# A nanobody against a Panagrolaimus C6 domain-containing protein

The nanobody covers a patch of β-strands and adjoining loops on its target, a C6 domain-containing protein from an unclassified Panagrolaimus. Acidic side chains share this surface with exposed hydrophobic ones. Every structure and binding effect here is computed rather than measured.

Target sequence: MYIFLIGVILLEVFQISNGCTCLCATCKDLPMTDPPYSPGTAKSPGRVTESIDSNGCKTYTVTCDAMGTNYVMIGANQKFIPLSQYGAGTKTARLFCEDDETIEGVDWSGNSVNVTSVYCSYAVPSGK

Starting nanobody sequence: DVQLVESGGGLVQPGGSLRLSCAASGRTSIIKVTGWFRQAPGKEREFVVAIRKDRIYNDAVSLEGRFTISRDNAKNTVYLQINSLRPEDTAVYYCASAIYDFSAEFKEEEDYAYWGQGTLVTVSS

The two are predicted to dock like this:
Amino acid sequence: MYIFLIGVILLEVFQISNGCTCLCATCKDLPMTDPPYSPGTAKSPGRVTESIDSNGCKTYTVTCDAMGTNYVMIGANQKFIPLSQYGAGTKTARLFCEDDETIEGVDWSGNSVNVTSVYCSYAVPSGK
Amino acid sequence: DVQLVESGGGLVQPGGSLRLSCAASGRTSIIKVTGWFRQAPGKEREFVVAIRKDRIYNDAVSLEGRFTISRDNAKNTVYLQINSLRPEDTAVYYCASAIYDFSAEFKEEEDYAYWGQGTLVTVSS
Repeated sequence: MYIFLIGVILLEVFQISNGCTCLCATCKDLPMTDPPYSPGTAKSPGRVTESIDSNGCKTYTVTCDAMGTNYVMIGANQKFIPLSQYGAGTKTARLFCEDDETIEGVDWSGNSVNVTSVYCSYAVPSGK
Repeated sequence: DVQLVESGGGLVQPGGSLRLSCAASGRTSIIKVTGWFRQAPGKEREFVVAIRKDRIYNDAVSLEGRFTISRDNAKNTVYLQINSLRPEDTAVYYCASAIYDFSAEFKEEEDYAYWGQGTLVTVSS
């Protein structure tokens, strides 16, 4: 004599009735955080922008602004997980919402990474 | 330490079809995107189509629907099926691989780290 089962069934029907099983469009916002503490580095300016690619899948562009000749890095998950080339200049990384609702990036070794947050950091010149 | 080898080029009549292959070897697990470019005689090399997992990235050339890209992961091979061939499709066709997801559309040559030697497609009347 309880209607709790009806609620669960209706949620699944709503997902199906949208006419699309494009789970790659359902990923949550990607937060930008402060970098983890690391001697000789500091937070640098950056942003995350969302878009829909030509397949209808959500993508995230992470941009970390140039800091003169200082090396800039895009990092992931408040850990040392580089998502960009290392060097001076503006850095960008493209992240993809996947069909399992995770956000995929690629680290500097070519490994896929489940990304839950991103940050921008730059190398601060020592003592000069 | 990724090697790409194209094959399947040749001489075909207008209206014919070809399937080009891009076989990858070496450290293939780092390949994230495979793209096809072409360079006609006297022209700049141009993007045709790319594939990432099951997602296809088209441009004006491939949006006509004559070009179909597919992948066989068991063979580490990407295919380009070209139908309804025209004389303007005469070109050297190159496959390329990106090992990082730096671009949402993968249309620029600088997005790609490794390149094949090319395979010649000639469409003659």

Numbering is sequential along each chain, not an antibody scheme. At the start, the binder's CDR2 loop sends Arg52, Lys53 and Arg55 toward target Glu98. In CDR3, binder Tyr100 rests on target Trp108 and binder Phe106 on target Phe96, while CDR1 reaches the target around Ser109. Each trial modifies the working design, the best so far.

## 1. Y57Q/E105L

The bottom line on Y57Q/E105L is poorer predicted binding. Binder Tyr57 had leaned on and hydrogen-bonded to target Asp53, while binder Glu105 grazed target Asp53 and Ser54. The variant has no reliable pose, so its contacts are unknown. The starting design stays.

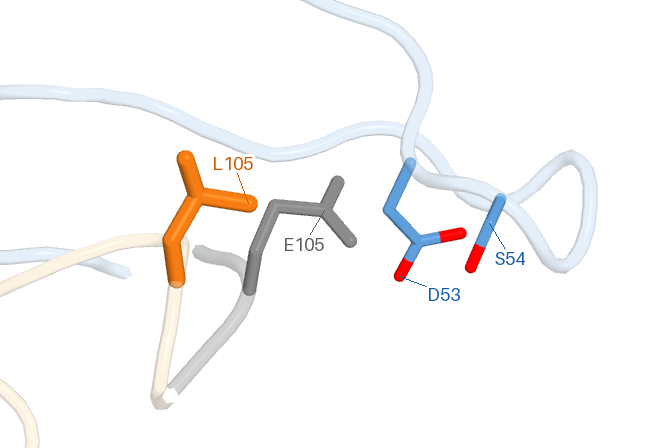
E105L overlaid on the earlier pose, with the old side chain gray, the new one orange, and target Asp53 and Ser54 blue. Only one of the repeated predictions is pictured each time, with dashes for its possible hydrogen bonds; the description keeps to bonds found in a majority of the models.

## 2. I30L/F106K

It would seem that I30L/F106K leaves predicted affinity lower. Binder Ile30 had only brushed the target, whereas binder Phe106 lay against target Phe96. Trading that ring for a charge may be the cost, but the variant cannot be placed with confidence. Neither change is kept.

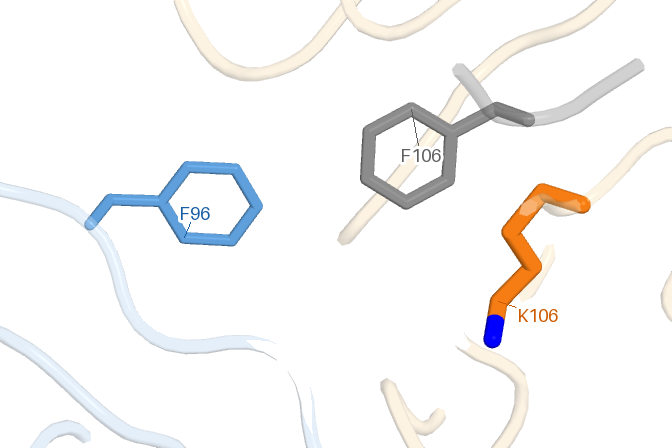
F106K beside target Phe96.

## 3. Y57K/F106V

For Y57K/F106V, the computed verdict is a loss. The binder gives up the rings that met target Asp53 and Phe96, and no trustworthy pose shows what replaces them. Either ring could matter, and both are retained.

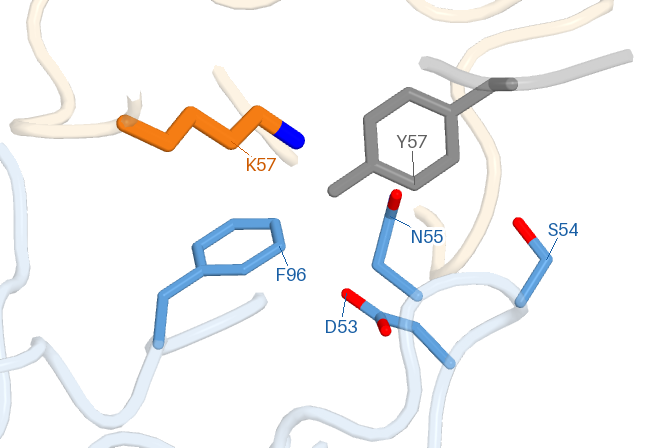
Y57K overlaid on the earlier pose, near target Asp53, Ser54, Asn55 and Phe96.

## 4. R55Y/D101Y

With R55Y/D101Y in place, predicted binding rises sharply. Binder Tyr55 gives up arginine's salt bridge to target Glu98 and its bond to the Cys97 backbone. It still lies against target Asn55 and Cys57, and adds Cys24 and a hydrogen bond to Asp99.

Binder Asp101 had hardly reached target Arg94, Phe96 and Val106. Tyrosine settles against them and hydrogen-bonds to target Glu104, plausibly covering hydrophobic surface that a short acid leaves open. Although binder Tyr57 loses its packing on target Asp53, both changes enter the working design.

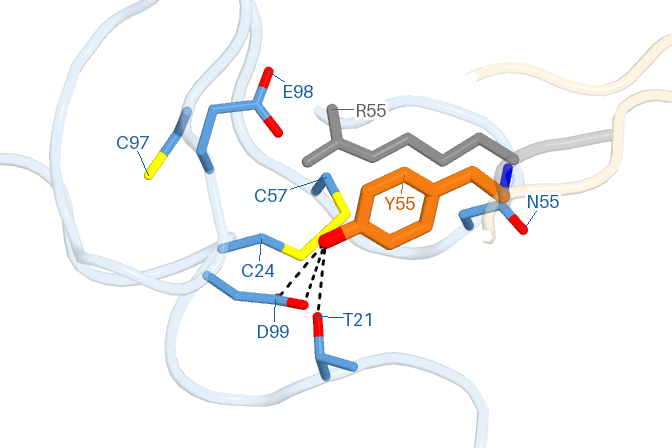
R55Y among target Cys24, Asn55, Cys57, Glu98 and Asp99.

## 5. S103Q/E105K

Judged against the working design, the S103Q/E105K variant's modelled hold is much looser. Binder Ser103 had skimmed target Arg94 and Phe96, and binder Glu105 hydrogen-bonded to target Ser54. Added bulk or reversed charge might disturb CDR3, but no dependable pose settles the matter. Both changes are dropped.

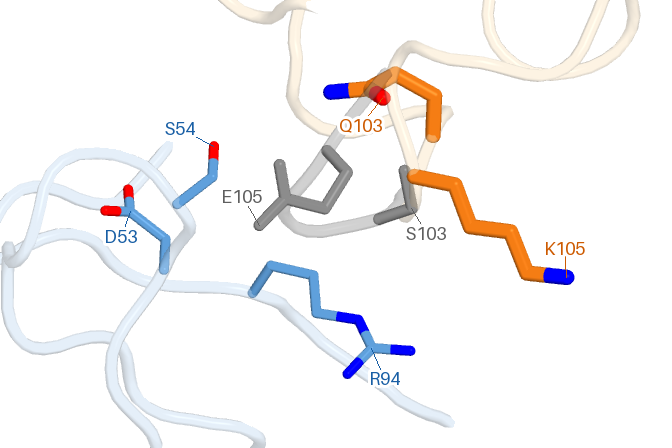
S103Q/E105K overlaid on the earlier pose, near target Asp53, Ser54 and Arg94.

## 6. K32H/N58K/A104I

K32H/N58K/A104I: predicted binding improves over the working design. Where alanine made only glancing contact, binder Ile104 nestles against target Asp53, Thr59 and Phe96, probably filling the space better. Binder His32 preserves lysine's contacts with target Val106 and Gly110 and also rests on Ser112. Binder position 58 has no steady contact before or after.

Elsewhere, binder Ile30 meets target Gly110, and binder Tyr57 hydrogen-bonds to target Asp53. All three changes carry forward, with the credit undivided.

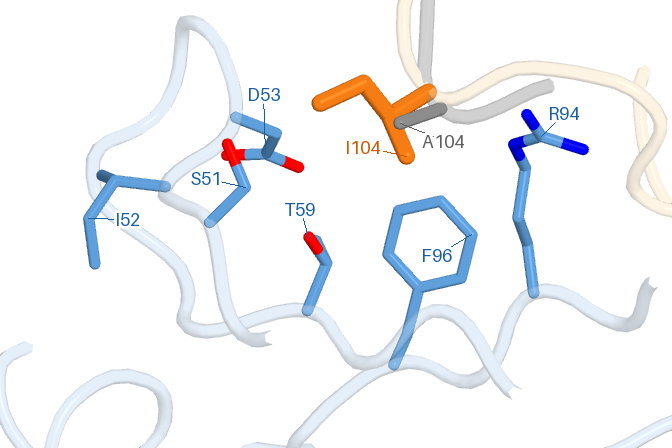
A104I beside target Asp53, Thr59, Arg94 and Phe96.

## 7. Y55T/Y101Q/I104E

The bottom line on Y55T/Y101Q/I104E is much poorer predicted binding. Binder Thr55 reaches only target Asn55, and binder Gln101 finds no lasting partner. The binder's new Glu104 forms a salt bridge with target Arg94 but abandons isoleucine's contacts. That charge pair apparently cannot repay so much lost packing, and the variant is discarded.

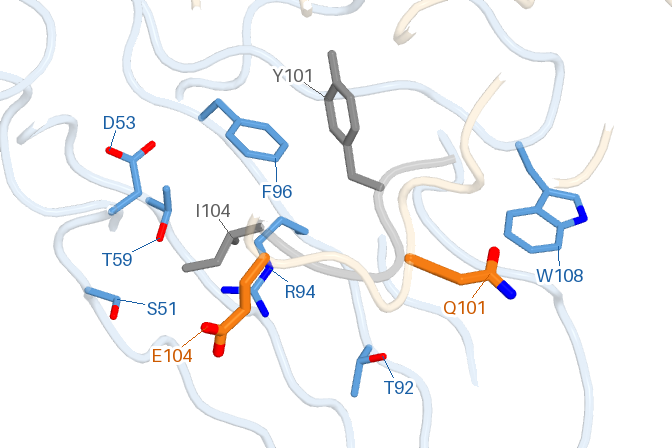
Y101Q/I104E with target Asp53, Thr59, Arg94 and Phe96.

## 8. Y55R/S103G

It would seem that Y55R/S103G leaves predicted affinity about where it was. Binder Arg55 covers target Cys24, Asn55 and Cys57 as tyrosine did, and engages Asp99 through a salt bridge. Binder Gly103, like serine, scarcely meets the target. The working design stays. Arginine's adequacy here suggests, without proving, that D101Y supplied much of the gain in trial 4.

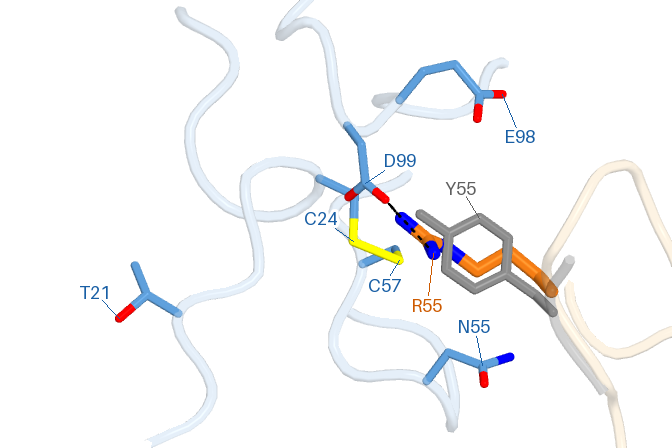
Y55R among target Cys24, Asn55, Cys57 and Asp99.

## 9. A98D/I104D

For A98D/I104D, the computed verdict is a heavy loss. Binder Asp104 still touches target Thr59 and Phe96 and even hydrogen-bonds to Thr59, but loses target Asp53, which may repel it. Binder position 98 has no steady target contact in either form, so contacts cannot explain any part it plays. Binder Tyr100 also slips off target Val106. Neither change is kept.

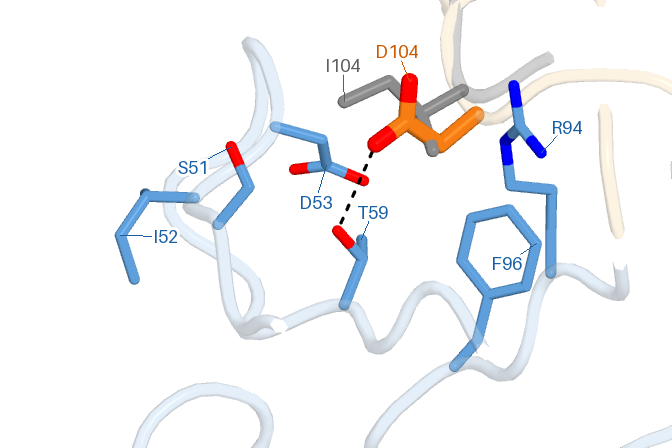
I104D beside target Asp53, Thr59 and Phe96.

## 10. R52K/K53Y/I104V

With R52K/K53Y/I104V in place, predicted binding falls steeply. Binder Arg52 had lain on target Phe96 and paired with target Glu98 and Glu104, the latter also bridged by binder Lys53. The changes remove a positive charge, replace arginine's broad guanidinium group and shorten binder Ile104. Weaker charge pairing is a reasonable guess, though the pose is too uncertain to check. The working design stands.

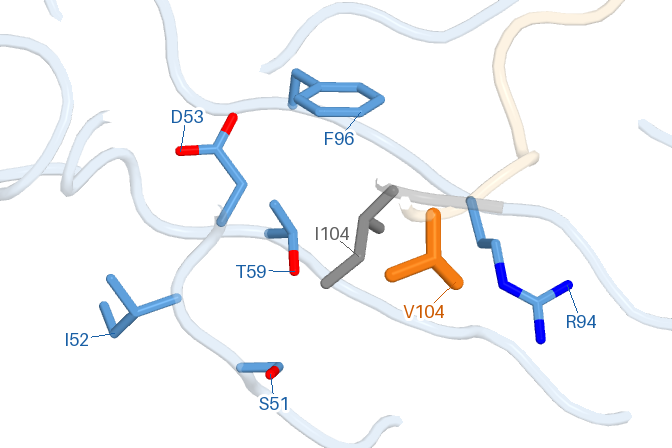
I104V overlaid on the earlier pose, near target Asp53, Thr59 and Phe96.

## 11. R52Y/I104E

Judged against the working design, the R52Y/I104E variant's modelled hold is far looser. Tyrosine cannot reproduce binder Arg52's salt bridges, and glutamate puts an acid where isoleucine met target Asp53 and Phe96. Both seem ill suited to an acidic surface, but no credible pose emerges. Both are dropped.

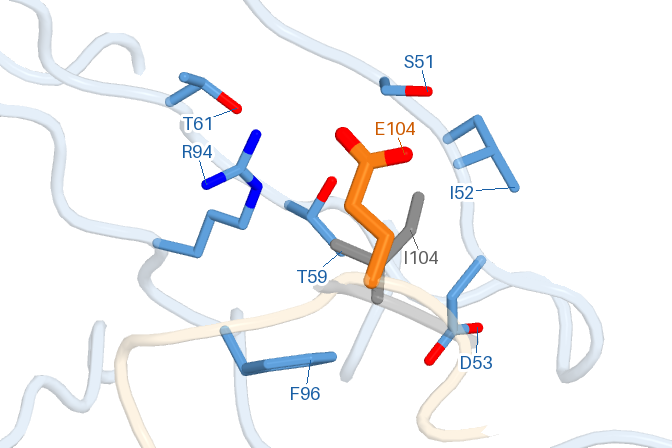
I104E overlaid on the earlier pose, near target Asp53, Thr59, Arg94 and Phe96.

## 12. H32K/Y101K/I104Y

H32K/Y101K/I104Y: predicted binding deteriorates greatly versus the working design. Binder position 32 returns to its original lysine. Another lysine replaces the ring that covered target Arg94 and Phe96, and tyrosine may be too large for isoleucine's niche by target Thr59. Without a reliable pose the cause stays open, and nothing carries forward.

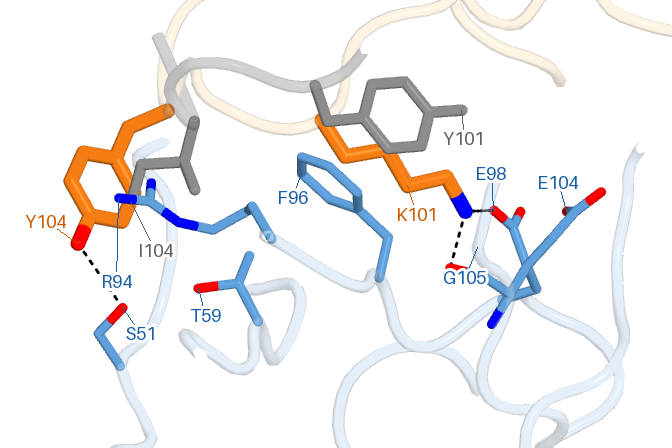
Y101K/I104Y with target Thr59, Arg94, Phe96 and Glu104.

## 13. H32Q/Y101S

The bottom line on H32Q/Y101S is far poorer predicted binding. Binder Gln32 keeps target Val106 but loses Ser112 and Gly110, while binder Ser101 merely grazes target Arg94. Neighbouring contacts shift too: binder Lys53 gains a salt bridge to target Glu98, but binder Arg52 loses its bridge to target Glu104. The rings may help seat the wider interface, and both stay.

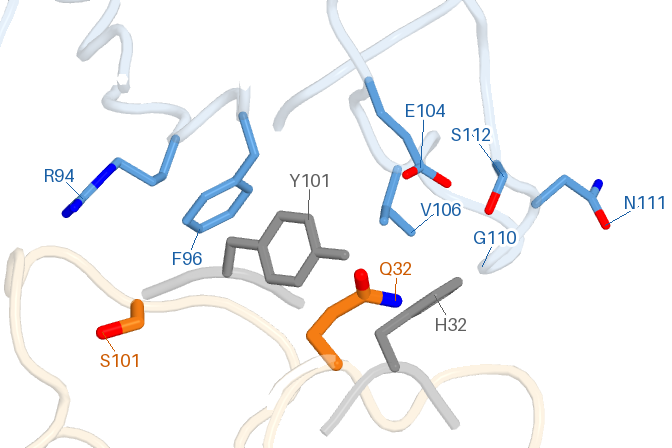
H32Q/Y101S with target Arg94, Phe96, Val106, Gly110 and Ser112.

## 14. S103G/I104N

It would seem that S103G/I104N leaves predicted affinity lower. Binder Asn104 leans on target Arg94 instead of Asp53, Thr59 and Phe96, while binder Gly103 remains marginal. Because S103G appeared harmless in trial 8, losing isoleucine's hydrophobic fit is the likelier cause. The variant is set aside.

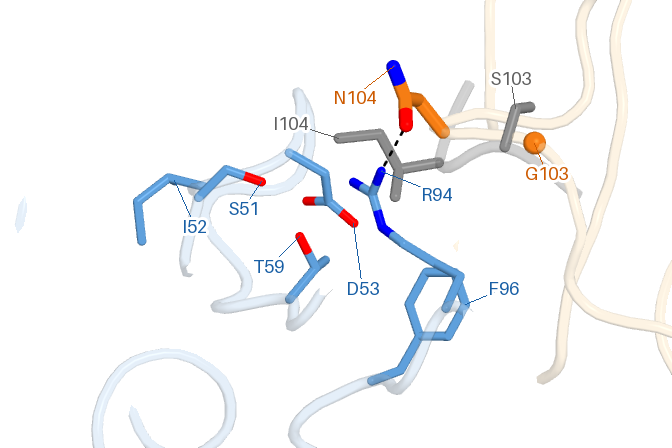
S103G/I104N beside target Asp53, Thr59, Arg94 and Phe96.

## 15. Y101L/S103G

For Y101L/S103G, the computed verdict is a large loss. Binder Ser103 had little contact to give up, whereas binder Tyr101 spanned target Arg94, Phe96, Glu104 and Val106. Leucine is hydrophobic but may lack the reach and flat face this patch needs. No firm pose confirms that, and neither change is kept.

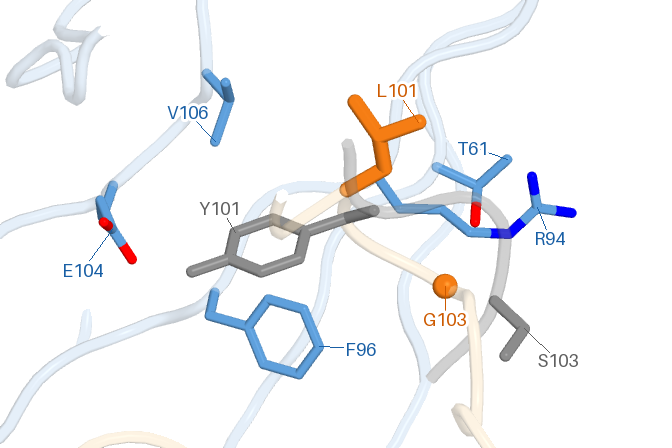
Y101L/S103G overlaid on the earlier pose, near target Arg94, Phe96, Glu104 and Val106.

## 16. Y100W/Y101F

With Y100W/Y101F in place, predicted binding stays roughly level. Binder Trp100 still rests on target Val106 and Trp108, with its hydrogen bond moving from the backbone of Trp108 to that of Asp107. Binder Phe101 loses target Glu104 but keeps Arg94, Phe96 and Val106, suggesting that the ring matters more than the hydroxyl. The working design is unchanged.

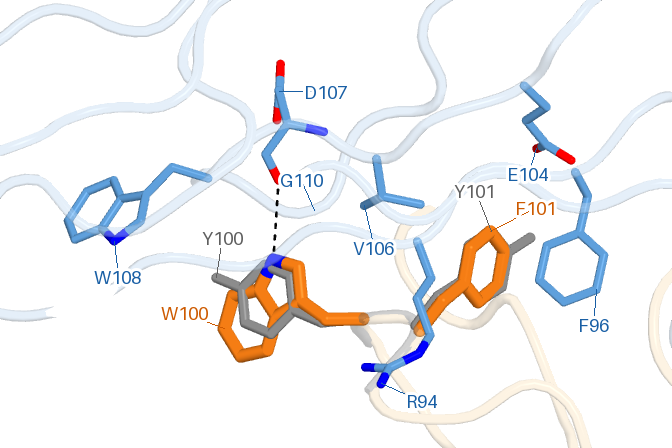
Y100W/Y101F with target Arg94, Phe96, Val106, Asp107 and Trp108.

## What this target wants from a binder

The best design comes from trial 6 and carries K32H/R55Y/N58K/D101Y/A104I. It is predicted to bind far better than the start, with a confidently modelled interface.

Final nanobody sequence: DVQLVESGGGLVQPGGSLRLSCAASGRTSIIHVTGWFRQAPGKEREFVVAIRKDYIYKDAVSLEGRFTISRDNAKNTVYLQINSLRPEDTAVYYCASAIYYFSIEFKEEEDYAYWGQGTLVTVSS

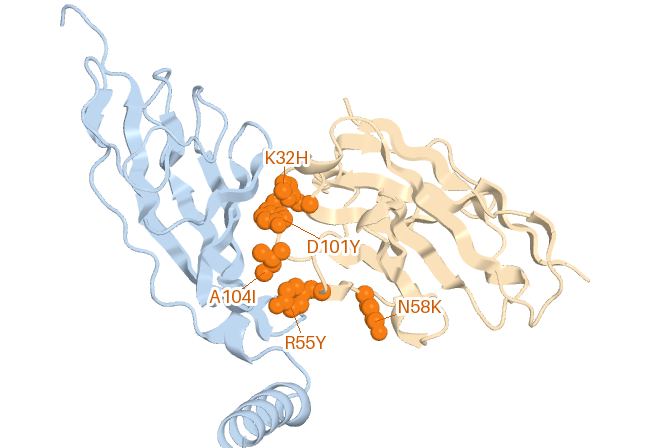
The final complex, with the target pale blue, the binder pale orange and side chains that differ from the start as orange spheres.

Every trial combines changes, so preferences at single positions are inferences. The predictions favor surrounding target Phe96 with hydrophobic side chains: an aromatic ring at binder position 101, either tyrosine or phenylalanine, with isoleucine at 104 and phenylalanine at 106.

Around that centre, they favor binder Arg52 and Lys53 facing target Glu98 and Glu104. Binder position 55 accepts tyrosine or arginine, both long enough to lie along target Cys24 and Cys57 and reach Asp99. Tyrosine or tryptophan at binder position 100 suits target Trp108. Binder His32, Tyr57 and Glu105 also appear worth keeping, on less direct evidence.

The predictions argue against non-aromatic residues at binder position 101, acidic or polar ones at 104, and removing positive charge at 52 or 53. On this surface, they favor preserving close packing over trading it for a new salt bridge or hydrogen bond.